Interviewer: The target is a cadherin domain-containing protein from Brevefilum fermentans: MIRGMGTCKGGDVPWLSENPKSGTIPPGGEVAIAVTFDSTGLGIGDYFAIIRVSSPPAPAIDVPVTLHVINEAPVAEDQAVTTPFNTPIAISLVATDPDGDVLAYSIVGGPGHGVLEYGMGELPALTYIPNPTWSGVDSFTFKANDGLIDSNIATVTITVGAKPLNKIFLPLIRR

The starting antibody Fv, numbered sequentially along each chain, is: VH: EVQLVESGGNLVQPGGSLRLSCEVSGFPVSRFAMSWVRQAPGQGLEWLSIIFSQGETSYAESVKDRFTISRPDSKNTLYLQMNSLRAEDTGTYFCARLDATLSLGMDVWGQGTTVTVSS VL: DIQMTQSPSSLSASVGDRVTITCQASQDIIKNLNWYQQKPGKAPKLLIYGADKLHTGVSSKFSGSGSGTHFTLTISSLQPEDIATYYCQQFGGMLVSFGGGTKVEIK

The predicted pose of the binder on its target:
């Protein structure tokens, strides 16, 4: 039966934390330590540290830890929008980066039944303008880049509503 | 300063051809949809043609197959090639910039160039 | 093609009058309608976009309203500098059309 009080201490690095940092282990008992890695602000590469577990007078135990920082591809999202007949619609393209990087967007394949315009705005904001006779489903594709690698290619689907019925004007009969 | 300046208006005979230019300052011509609009003496505005930022074009029926809008990016200039000119093509020709964020309103206009088609 | 019918074709009003100009589309264009002012010998100037939004630098005496097929431009108090021809314009699909214009004069 062994009863003791100990501490655990990571290296002095901002990307590593442990919880709890200290505690009492009952005789014959055990305590789980949660280790959290945070790669925010780190470049690509391998990072090394030691978690030291101390319970004097026993010798300290050093647990080596490695953080591998890799760049994950951004994820572009498929989107669906609807617009009435002959009606331009503003679209904001959506992609996320697991690493939190700023994304650059580009159109991969343009629409078959309309055009894309930006005006004073820039991607990811754009306007889809359907062809004058078109109603039905159109689509275009885009991707995002985090400065290193491209996302998947995502599809934006636009449903353009049917041509509305024309108003019928009956002649007025005056007496 | 954002500016559009048309040129190339002239006196021509029916059946003739003419090329109008619109020199663009203050923004890249390929960034925006661009249009030609004409106005006969004492008459209203008549839209003629548009070229979208990605190069797609559209024409009014009255000039389809006779007029061609183009925008070679190397010169930051919009063109209107007019063939088979008729007396009813007489008027002042404006170039204009459209902005999708302004409901495709024509927010910048040139001062116009005058075309006269007369025998 | 969408036809734009603008009325009246001309009007004459006194300084300080409220002036209303109408534009009717041959089919529903939602709010895809813009208004322009053209003074004699000058290029047109965008006043109102999206039926009811005031363009930057335009006096708030101009206002627009409407949706669907019926639209109005209102000048709240007519002044000599407002002598001009006013045009509506729609954008449907890849086609543009203008109304026939309304010439505004002072009595």
């Amino acid at each position: 039966m062994i009863r003791g009080m100990g501490t655990c201490k990571g290296g002095d690095v901002p990307w590593l934390s442990e919880n709890p940092k200290s505690g009492t282990i009952p005789p014959g008992g055990e305590v789980a330590i949660a280790v959290t890695f945070d790669s925010t602000g780190l470049g690509i590469g391998d990072y090394f540290a030691i978690i030291r577990v101390s319970s004097p007078p026993a010798p300290a135990i050093d647990v080596p830890v490695t953080l591998h920082v890799i760049n994950e591809a951004p994820v572009a999202e498929d989107q669906a929008v609807t617009t009435p007949f002959n009606t331009p619609i503003a679209i904001s393209l959506v992609a996320t980066d697991p690493d939190g990087d700023v994304l650059a967007y580009s159109i991969v394949g343009g629409p078959g039944h309309g055009v894309l315009e930006y005006g004073m705005g820039e991607l990811p904001a754009l306007t889809y303008i359907p062809n004058p006779t078109w109603s039905g489903v159109d689509s275009f594709t885009f991707k995002a880049n985090d400065g290193l690698i491209d996302s998947n290619i995502a599809t934006v689907t636009i449903t353009v509503g049917a041509k509305p019925l024309n108003k019928i004007f009956l002649p007025l009969i005056r007496r | 300063e954002v500016q559009l300046v048309e040129s190339g208006g002239n006196l021509v005979q029916p059946g003739g051809s003419l090329r109008l230019s619109c020199e663009v300052s203050g923004f890249p011509v390929s960034r925006f949809a661009m249009s030609w609009v004409r106005q006969a003496p004492g008459q209203g505005l008549e839209w003629l043609s548009i070229i979208f930022s990605q190069g797609e074009t559209s024409y009014a029926e009255s000039v389809k197959d006779r007029f061609t809008i183009s925008r070679p990016d190397s010169k930051n200039t919009l063109y209107l090639q007019m063939n088979s000119l008729r007396a009813e093509d007489t008027g002042t020709y404006f170039c204009a910039r459209l902005d999708a964020t302004l409901s495709l309103g024509m927010d910048v206009w040139g001062q116009g160039t005058t075309v006269t088609v007369s025998s | 093609d969408i036809q734009m019918t603008q009325s009246p074709s001309s009007l004459s009003a006194s300084v300080g009058d409220r002036v209303t100009i109408t534009c009717q589309a041959s089919q529903d264009i939602i709010k895809n309608l813009n208004w322009y002012q053209q003074k004699p010998g000058k290029a047109p100037k965008l006043l109102i976009y999206g039926a009811d939004k005031l363009h930057t630098g335009v006096s708030s005496k101009f206002s627009g309203s409407g949706s669907g097929t019926h639209f109005t431009l209102t000048i709240s108090s007519l002044q000599p500098e407002d002598i001009a021809t006013y045009y509506c314009q729609q954008f449907g699909g890849m086609l543009v059309s203008f109304g026939g214009g309304t010439k505004v004069e002072i009595k």

Designer: Every structure and outcome here is a prediction, with no experiment behind it.

Interviewer: In the first round, does heavy F52D with heavy T101I improve binding, or is it a liability?

Designer: It's predicted to be a severe liability, leaving no reliable pose. Heavy Phe52, in CDR-H2, rests on the target's strand residues Val115, Glu117 and Ile129, while heavy Thr101 has no steady contact. Aspartate probably suits that partly greasy, partly acidic surface poorly, though the mutations aren't separated.

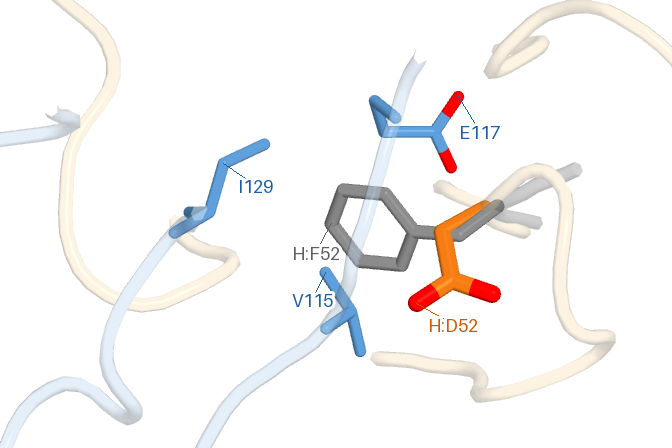
Heavy F52D by target Val115, Glu117 and Ile129, with the old side chain gray, the new orange and the target blue. Only one of the repeated predictions is pictured each time, with dashes for its possible hydrogen bonds; a bond that most other predictions lack is treated as absent in the text.

Interviewer: Could heavy A100K with heavy L104D boost binding?

Designer: No, predicted binding falls sharply, with no trustworthy pose. In CDR-H3, Ala100 touches target Glu117, and Leu104 covers target Pro88 and Ile129. Lysine may not fit, or aspartate may spoil a nonpolar contact.

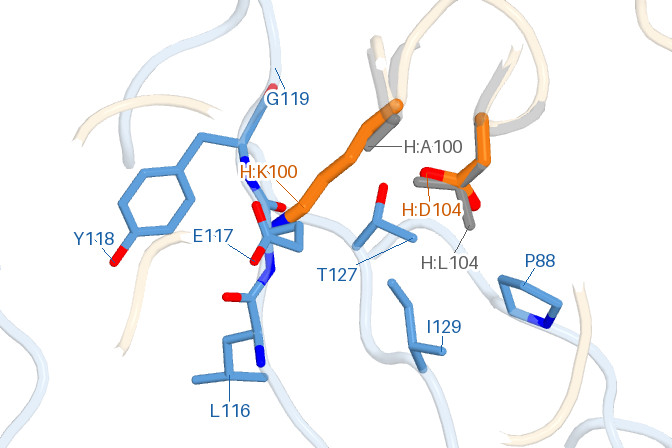
Heavy A100K and L104D near target Pro88, Glu117 and Ile129.

Interviewer: How does light M94I compare with the running best?

Designer: It falls short in predicted affinity. Light Met94, in CDR-L3, lies against target Val115, Asn131 and Pro132. Isoleucine loses Asn131, perhaps because it's shorter and branched. Heavy Gln54 gains target Tyr118, but heavy Ala100 leaves Glu117.

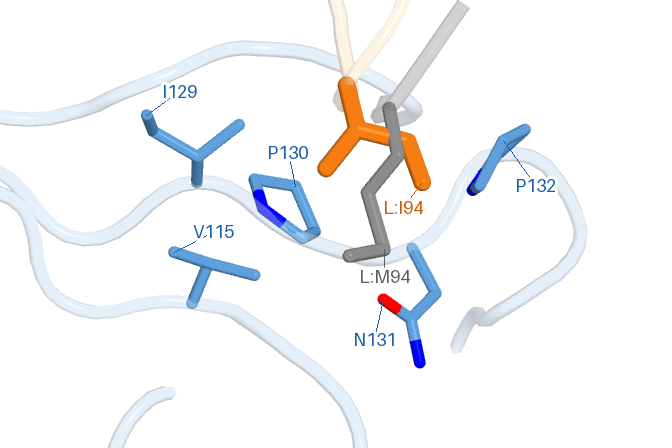
Light M94I near target Val115, Asn131 and Pro132.

Interviewer: Does light G93D hold the target more tightly?

Designer: Seemingly not; its modelled grip loosens drastically, and its placement is uncertain. Light Gly93 forms a backbone-to-backbone hydrogen bond with Asn86 in a target loop. That close approach may depend on glycine's small size or flexibility.

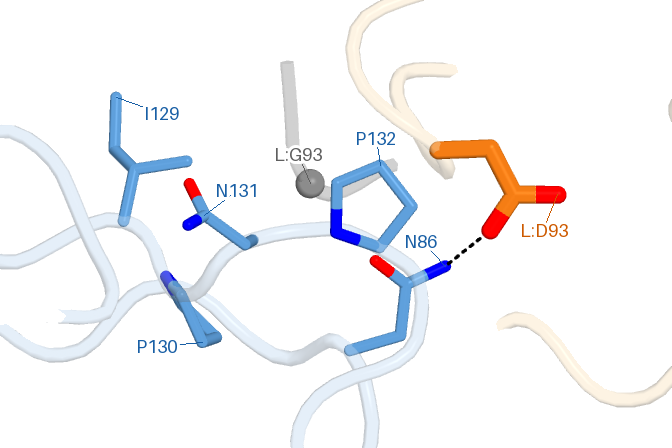
Light G93D near target Asn86.

Interviewer: Is light G92L a help or a liability?

Designer: A major liability, with no dependable pose predicted. Light Gly92 only grazes target Asn86, so I suspect leucine crowds or reshapes CDR-L3.

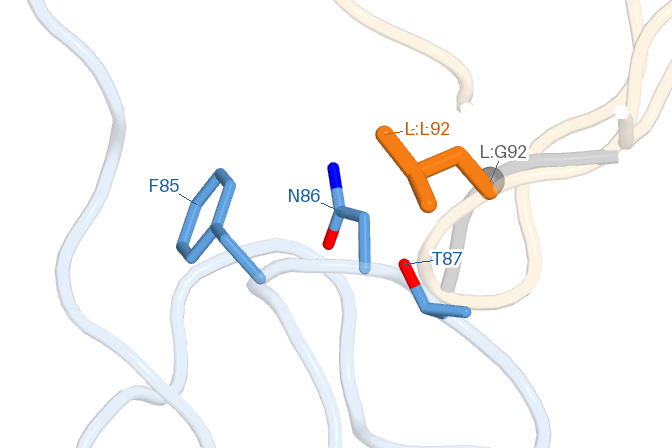
Light G92L near target Phe85, Asn86 and Thr87.

Interviewer: Could light G92D with light G93S strengthen binding?

Designer: No, expected binding drops steeply, and no convincing pose emerges. Both glycines facing target Asn86 are replaced, which again suggests this loop tolerates side chains poorly.

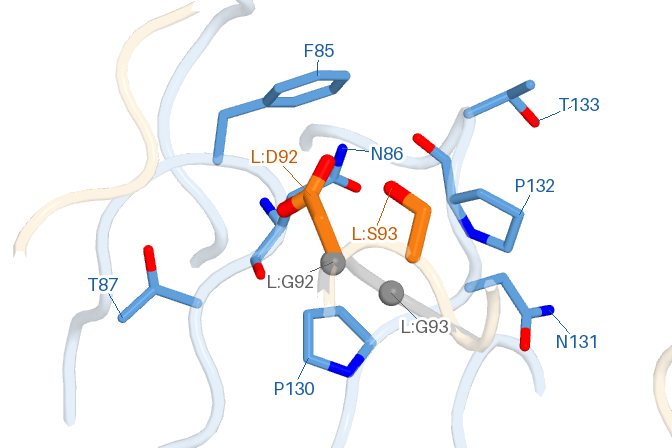
Light G92D and G93S near target Phe85, Asn86 and Thr87.

Interviewer: Where does heavy D99H stand against the running best?

Designer: It matches it closely in predicted affinity. Heavy Asp99, in CDR-H3, has no steady contact, whereas histidine touches and hydrogen-bonds to the target's loop residue Glu122. A new bond needn't bring a net gain, and this one isn't kept.

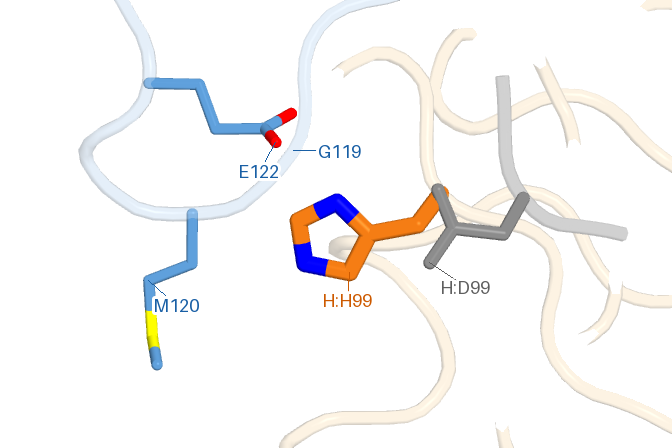
Heavy D99H near target Glu122.

Interviewer: Does heavy R31T tighten the grip?

Designer: Seemingly not; the modelled grip stays similar. Heavy Arg31, in CDR-H1, skims the target loop from Tyr118 to Gly121. Threonine settles against Met120 with a backbone hydrogen bond, but without evident benefit, so arginine stays.

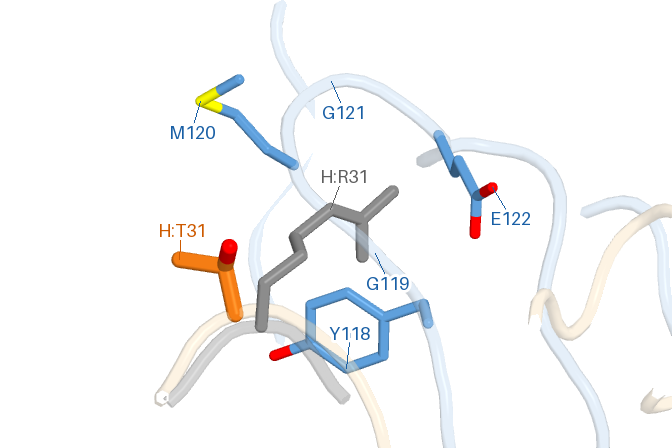
Heavy R31T near target Tyr118 through Glu122.

Interviewer: Does heavy F52K improve binding or hurt it?

Designer: It's predicted to hurt badly, leaving no reliable pose. Lysine might pair with target Glu117, but it gives up the ring covering Val115 and Ile129. With either charge faring poorly, I infer this position needs hydrophobic bulk.

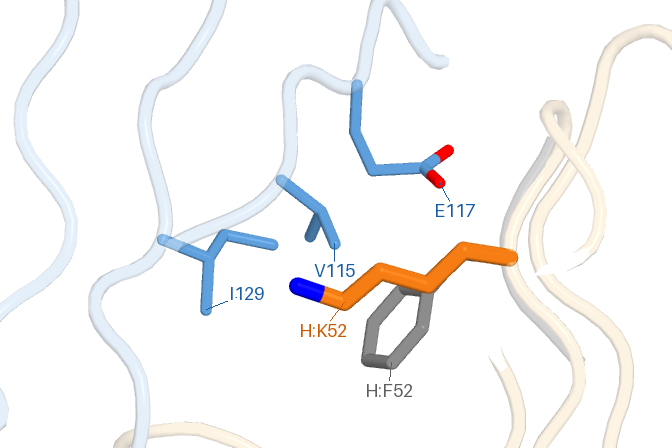
Heavy F52K near target Val115, Glu117 and Ile129.

Interviewer: Could heavy D99Y boost binding?

Designer: Yes, predicted binding rises, making this the running best. Unlike aspartate, tyrosine leans on target Glu122, and heavy Thr101 now hydrogen-bonds to that glutamate. Histidine also removes the negative charge without helping, so the ring's fit or the recruitment of Thr101 may be what matters.

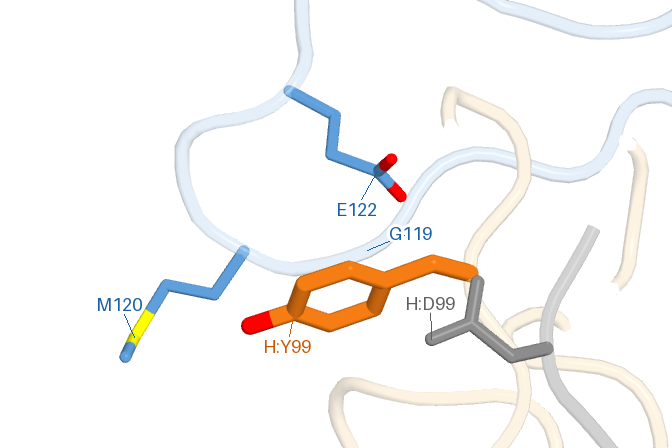
Heavy D99Y near target Met120 and Glu122.

Interviewer: How does heavy T101G compare?

Designer: Its predicted affinity falls short of the running best. Heavy Thr101 touches target Glu122 and bonds to it through backbone and side chain; glycine keeps none of that. Heavy Pro28 and Phe32 also lose target Met120, though heavy Arg31 gains Gly119. Threonine may steady the whole region.

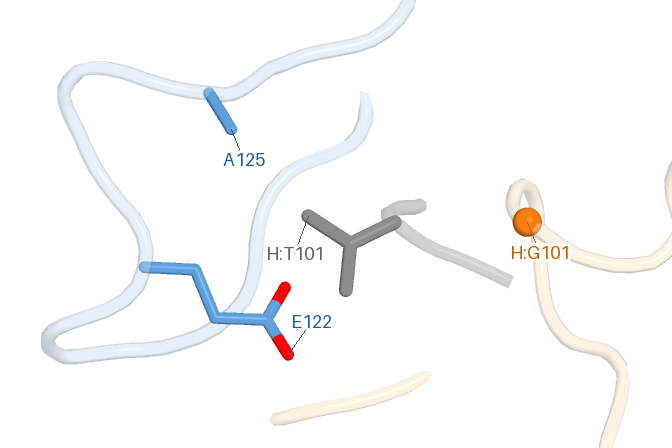
Heavy T101G near target Glu122 and Ala125.

Interviewer: Does heavy F32R with heavy L104F hold on more tightly?

Designer: Seemingly yes; the modelled grip strengthens, and both join the running best. Heavy position 32 trades contact with target Gly119 and Met120 for a salt bridge to Glu122. Heavy Leu104 touches target Glu117 and Ile129, and the broader phenylalanine adds Pro88 and Thr127. Heavy Gln54 gains hydrogen bonds to target Tyr118, while heavy Pro28 and Arg31 leave Met120. Both mutations make chemical sense, but they share the credit.

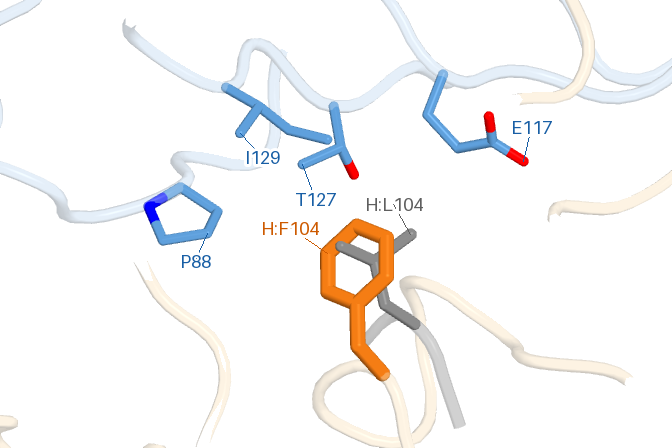
Heavy L104F near target Pro88, Glu117, Thr127 and Ile129.

Interviewer: Is heavy R32M with heavy S53D an improvement or a liability?

Designer: A large predicted liability, without a credible pose. Methionine can't make the salt bridge to target Glu122. Heavy Ser53 hydrogen-bonds to target Glu117 and the Tyr118 backbone, and aspartate there would probably repel Glu117. Either could contribute.

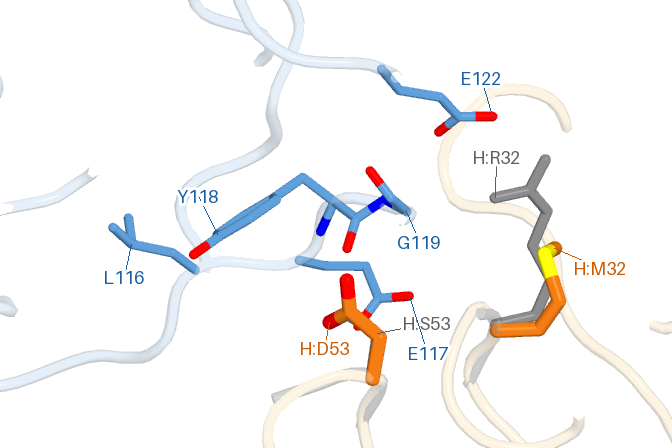
Heavy R32M and S53D near target Glu117, Tyr118 and Glu122.

Interviewer: Could heavy E56Q raise affinity?

Designer: Yes, it's predicted to, and it joins the running best. Both residues sit in CDR-H2 against target Val115, so the contacts don't explain the gain. Shedding a negative charge beside an acidic stretch of the target may help.

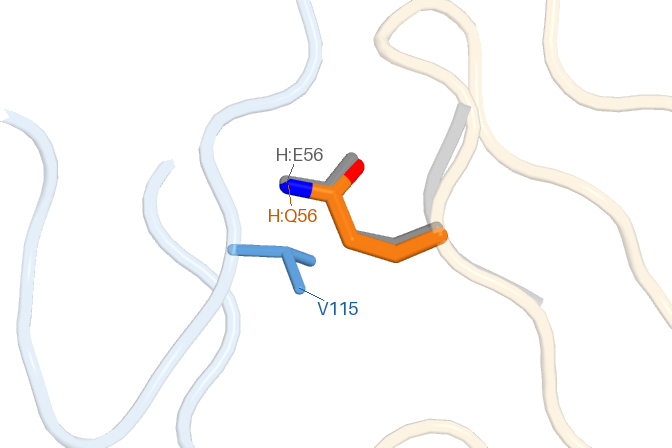
Heavy E56Q near target Val115.

Interviewer: How does heavy S103G with heavy F104L measure up?

Designer: It trails the running best in expected affinity. Heavy position 103 has no steady contact either way, but leucine merely brushes target Pro88 and Ile129, where phenylalanine spans a wider patch. New contacts elsewhere, including light Asn32 bonding to target Thr87, don't compensate. The lost ring is my suspect, though glycine could also loosen CDR-H3.

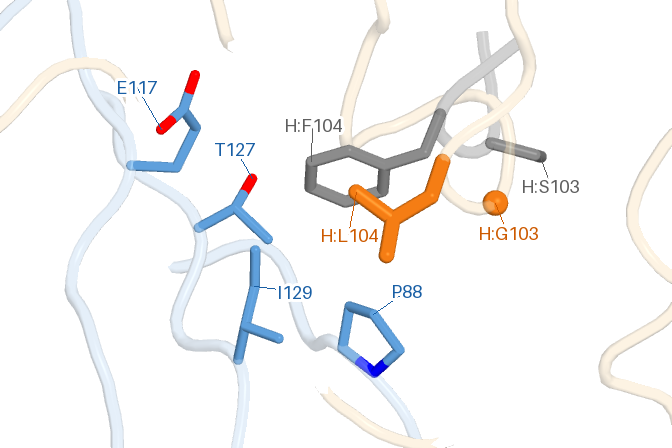
Heavy S103G and F104L near target Pro88, Glu117, Thr127 and Ile129.

Interviewer: Does heavy R32F with light M94W grip more firmly?

Designer: Seemingly not; the modelled grip loosens. Tryptophan keeps target Val115 and Asn131, adds Pro132 and bonds to the Pro130 backbone. However, heavy Phe32 returns to target Gly119 and Met120, giving up the Glu122 salt bridge, and heavy Ala33, Ser53 and Gln54 each lose a hydrogen bond. Those losses may outweigh the gains; tryptophan alone remains untested.

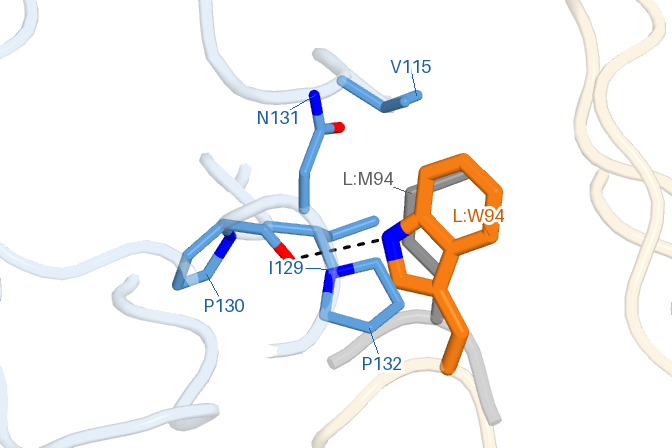
Light M94W near target Val115, Pro130, Asn131 and Pro132.

Interviewer: Does heavy Q54D with light N32E help binding or harm it?

Designer: It's predicted to harm it greatly, with no settled pose. Heavy Gln54 lies against target Tyr118 and bonds to its backbone and side chain, while light Asn32 sits just within reach of target Thr87 and Pro88. Both mutations replace an amide that can donate hydrogen bonds with an acid that normally can't, and I can't apportion the damage.

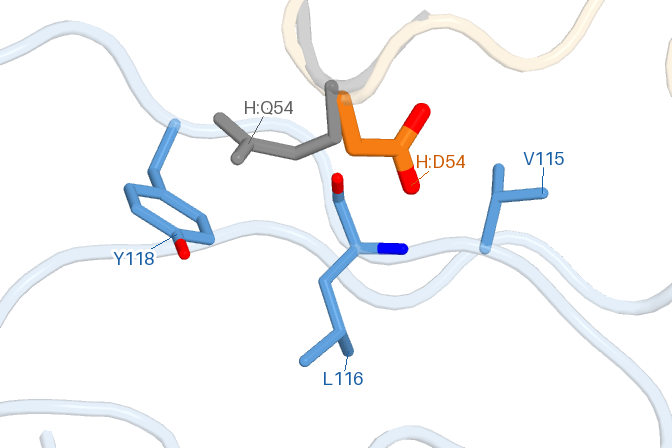
Heavy Q54D near target Val115, Leu116 and Tyr118.

Interviewer: Which design comes out best overall?

Designer: The one carrying heavy F32R, E56Q, D99Y and L104F, with the light chain unchanged. It's predicted to bind far better than the start, with a confidently modelled interface.

Its sequence is: VH: EVQLVESGGNLVQPGGSLRLSCEVSGFPVSRRAMSWVRQAPGQGLEWLSIIFSQGQTSYAESVKDRFTISRPDSKNTLYLQMNSLRAEDTGTYFCARLYATLSFGMDVWGQGTTVTVSS VL: DIQMTQSPSSLSASVGDRVTITCQASQDIIKNLNWYQQKPGKAPKLLIYGADKLHTGVSSKFSGSGSGTHFTLTISSLQPEDIATYYCQQFGGMLVSFGGGTKVEIK

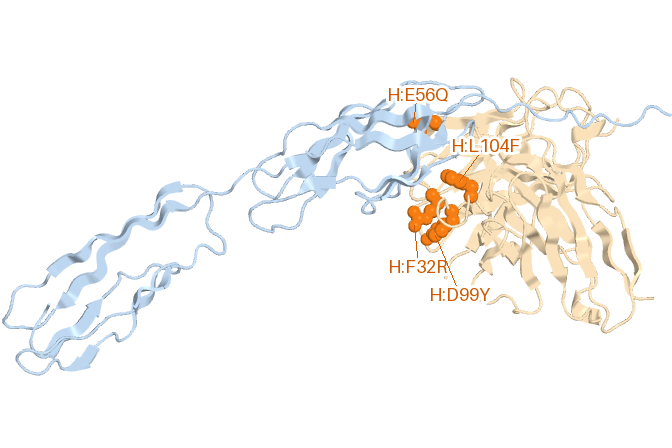
The final complex, with the target pale blue, the binder pale orange and side chains differing from the start as orange spheres.

Interviewer: What does this target want from a binder?

Designer: The predictions favor hydrophobic cover over the target's Pro88, Val115 and Ile129, supplied by the rings of heavy Phe52, heavy Phe104 and light Phe91, with flexible light Met94 alongside.

They favor polar partners for the target stretch from Glu117 to Glu122: heavy Arg32 for the salt bridge, heavy Ser53 and the Ala33 backbone for Glu117, and heavy Gln54 for Tyr118. Neutral glutamine is preferred at heavy 56. Heavy Tyr99 and Thr101 are worth keeping, although neither shows a steady contact in the final model.

Keep the glycines at light 92 and 93, facing target Asn86, and avoid charge at heavy 52. Be wary of new acidic residues: every variant adding one is predicted to bind far worse, though most carry a second mutation.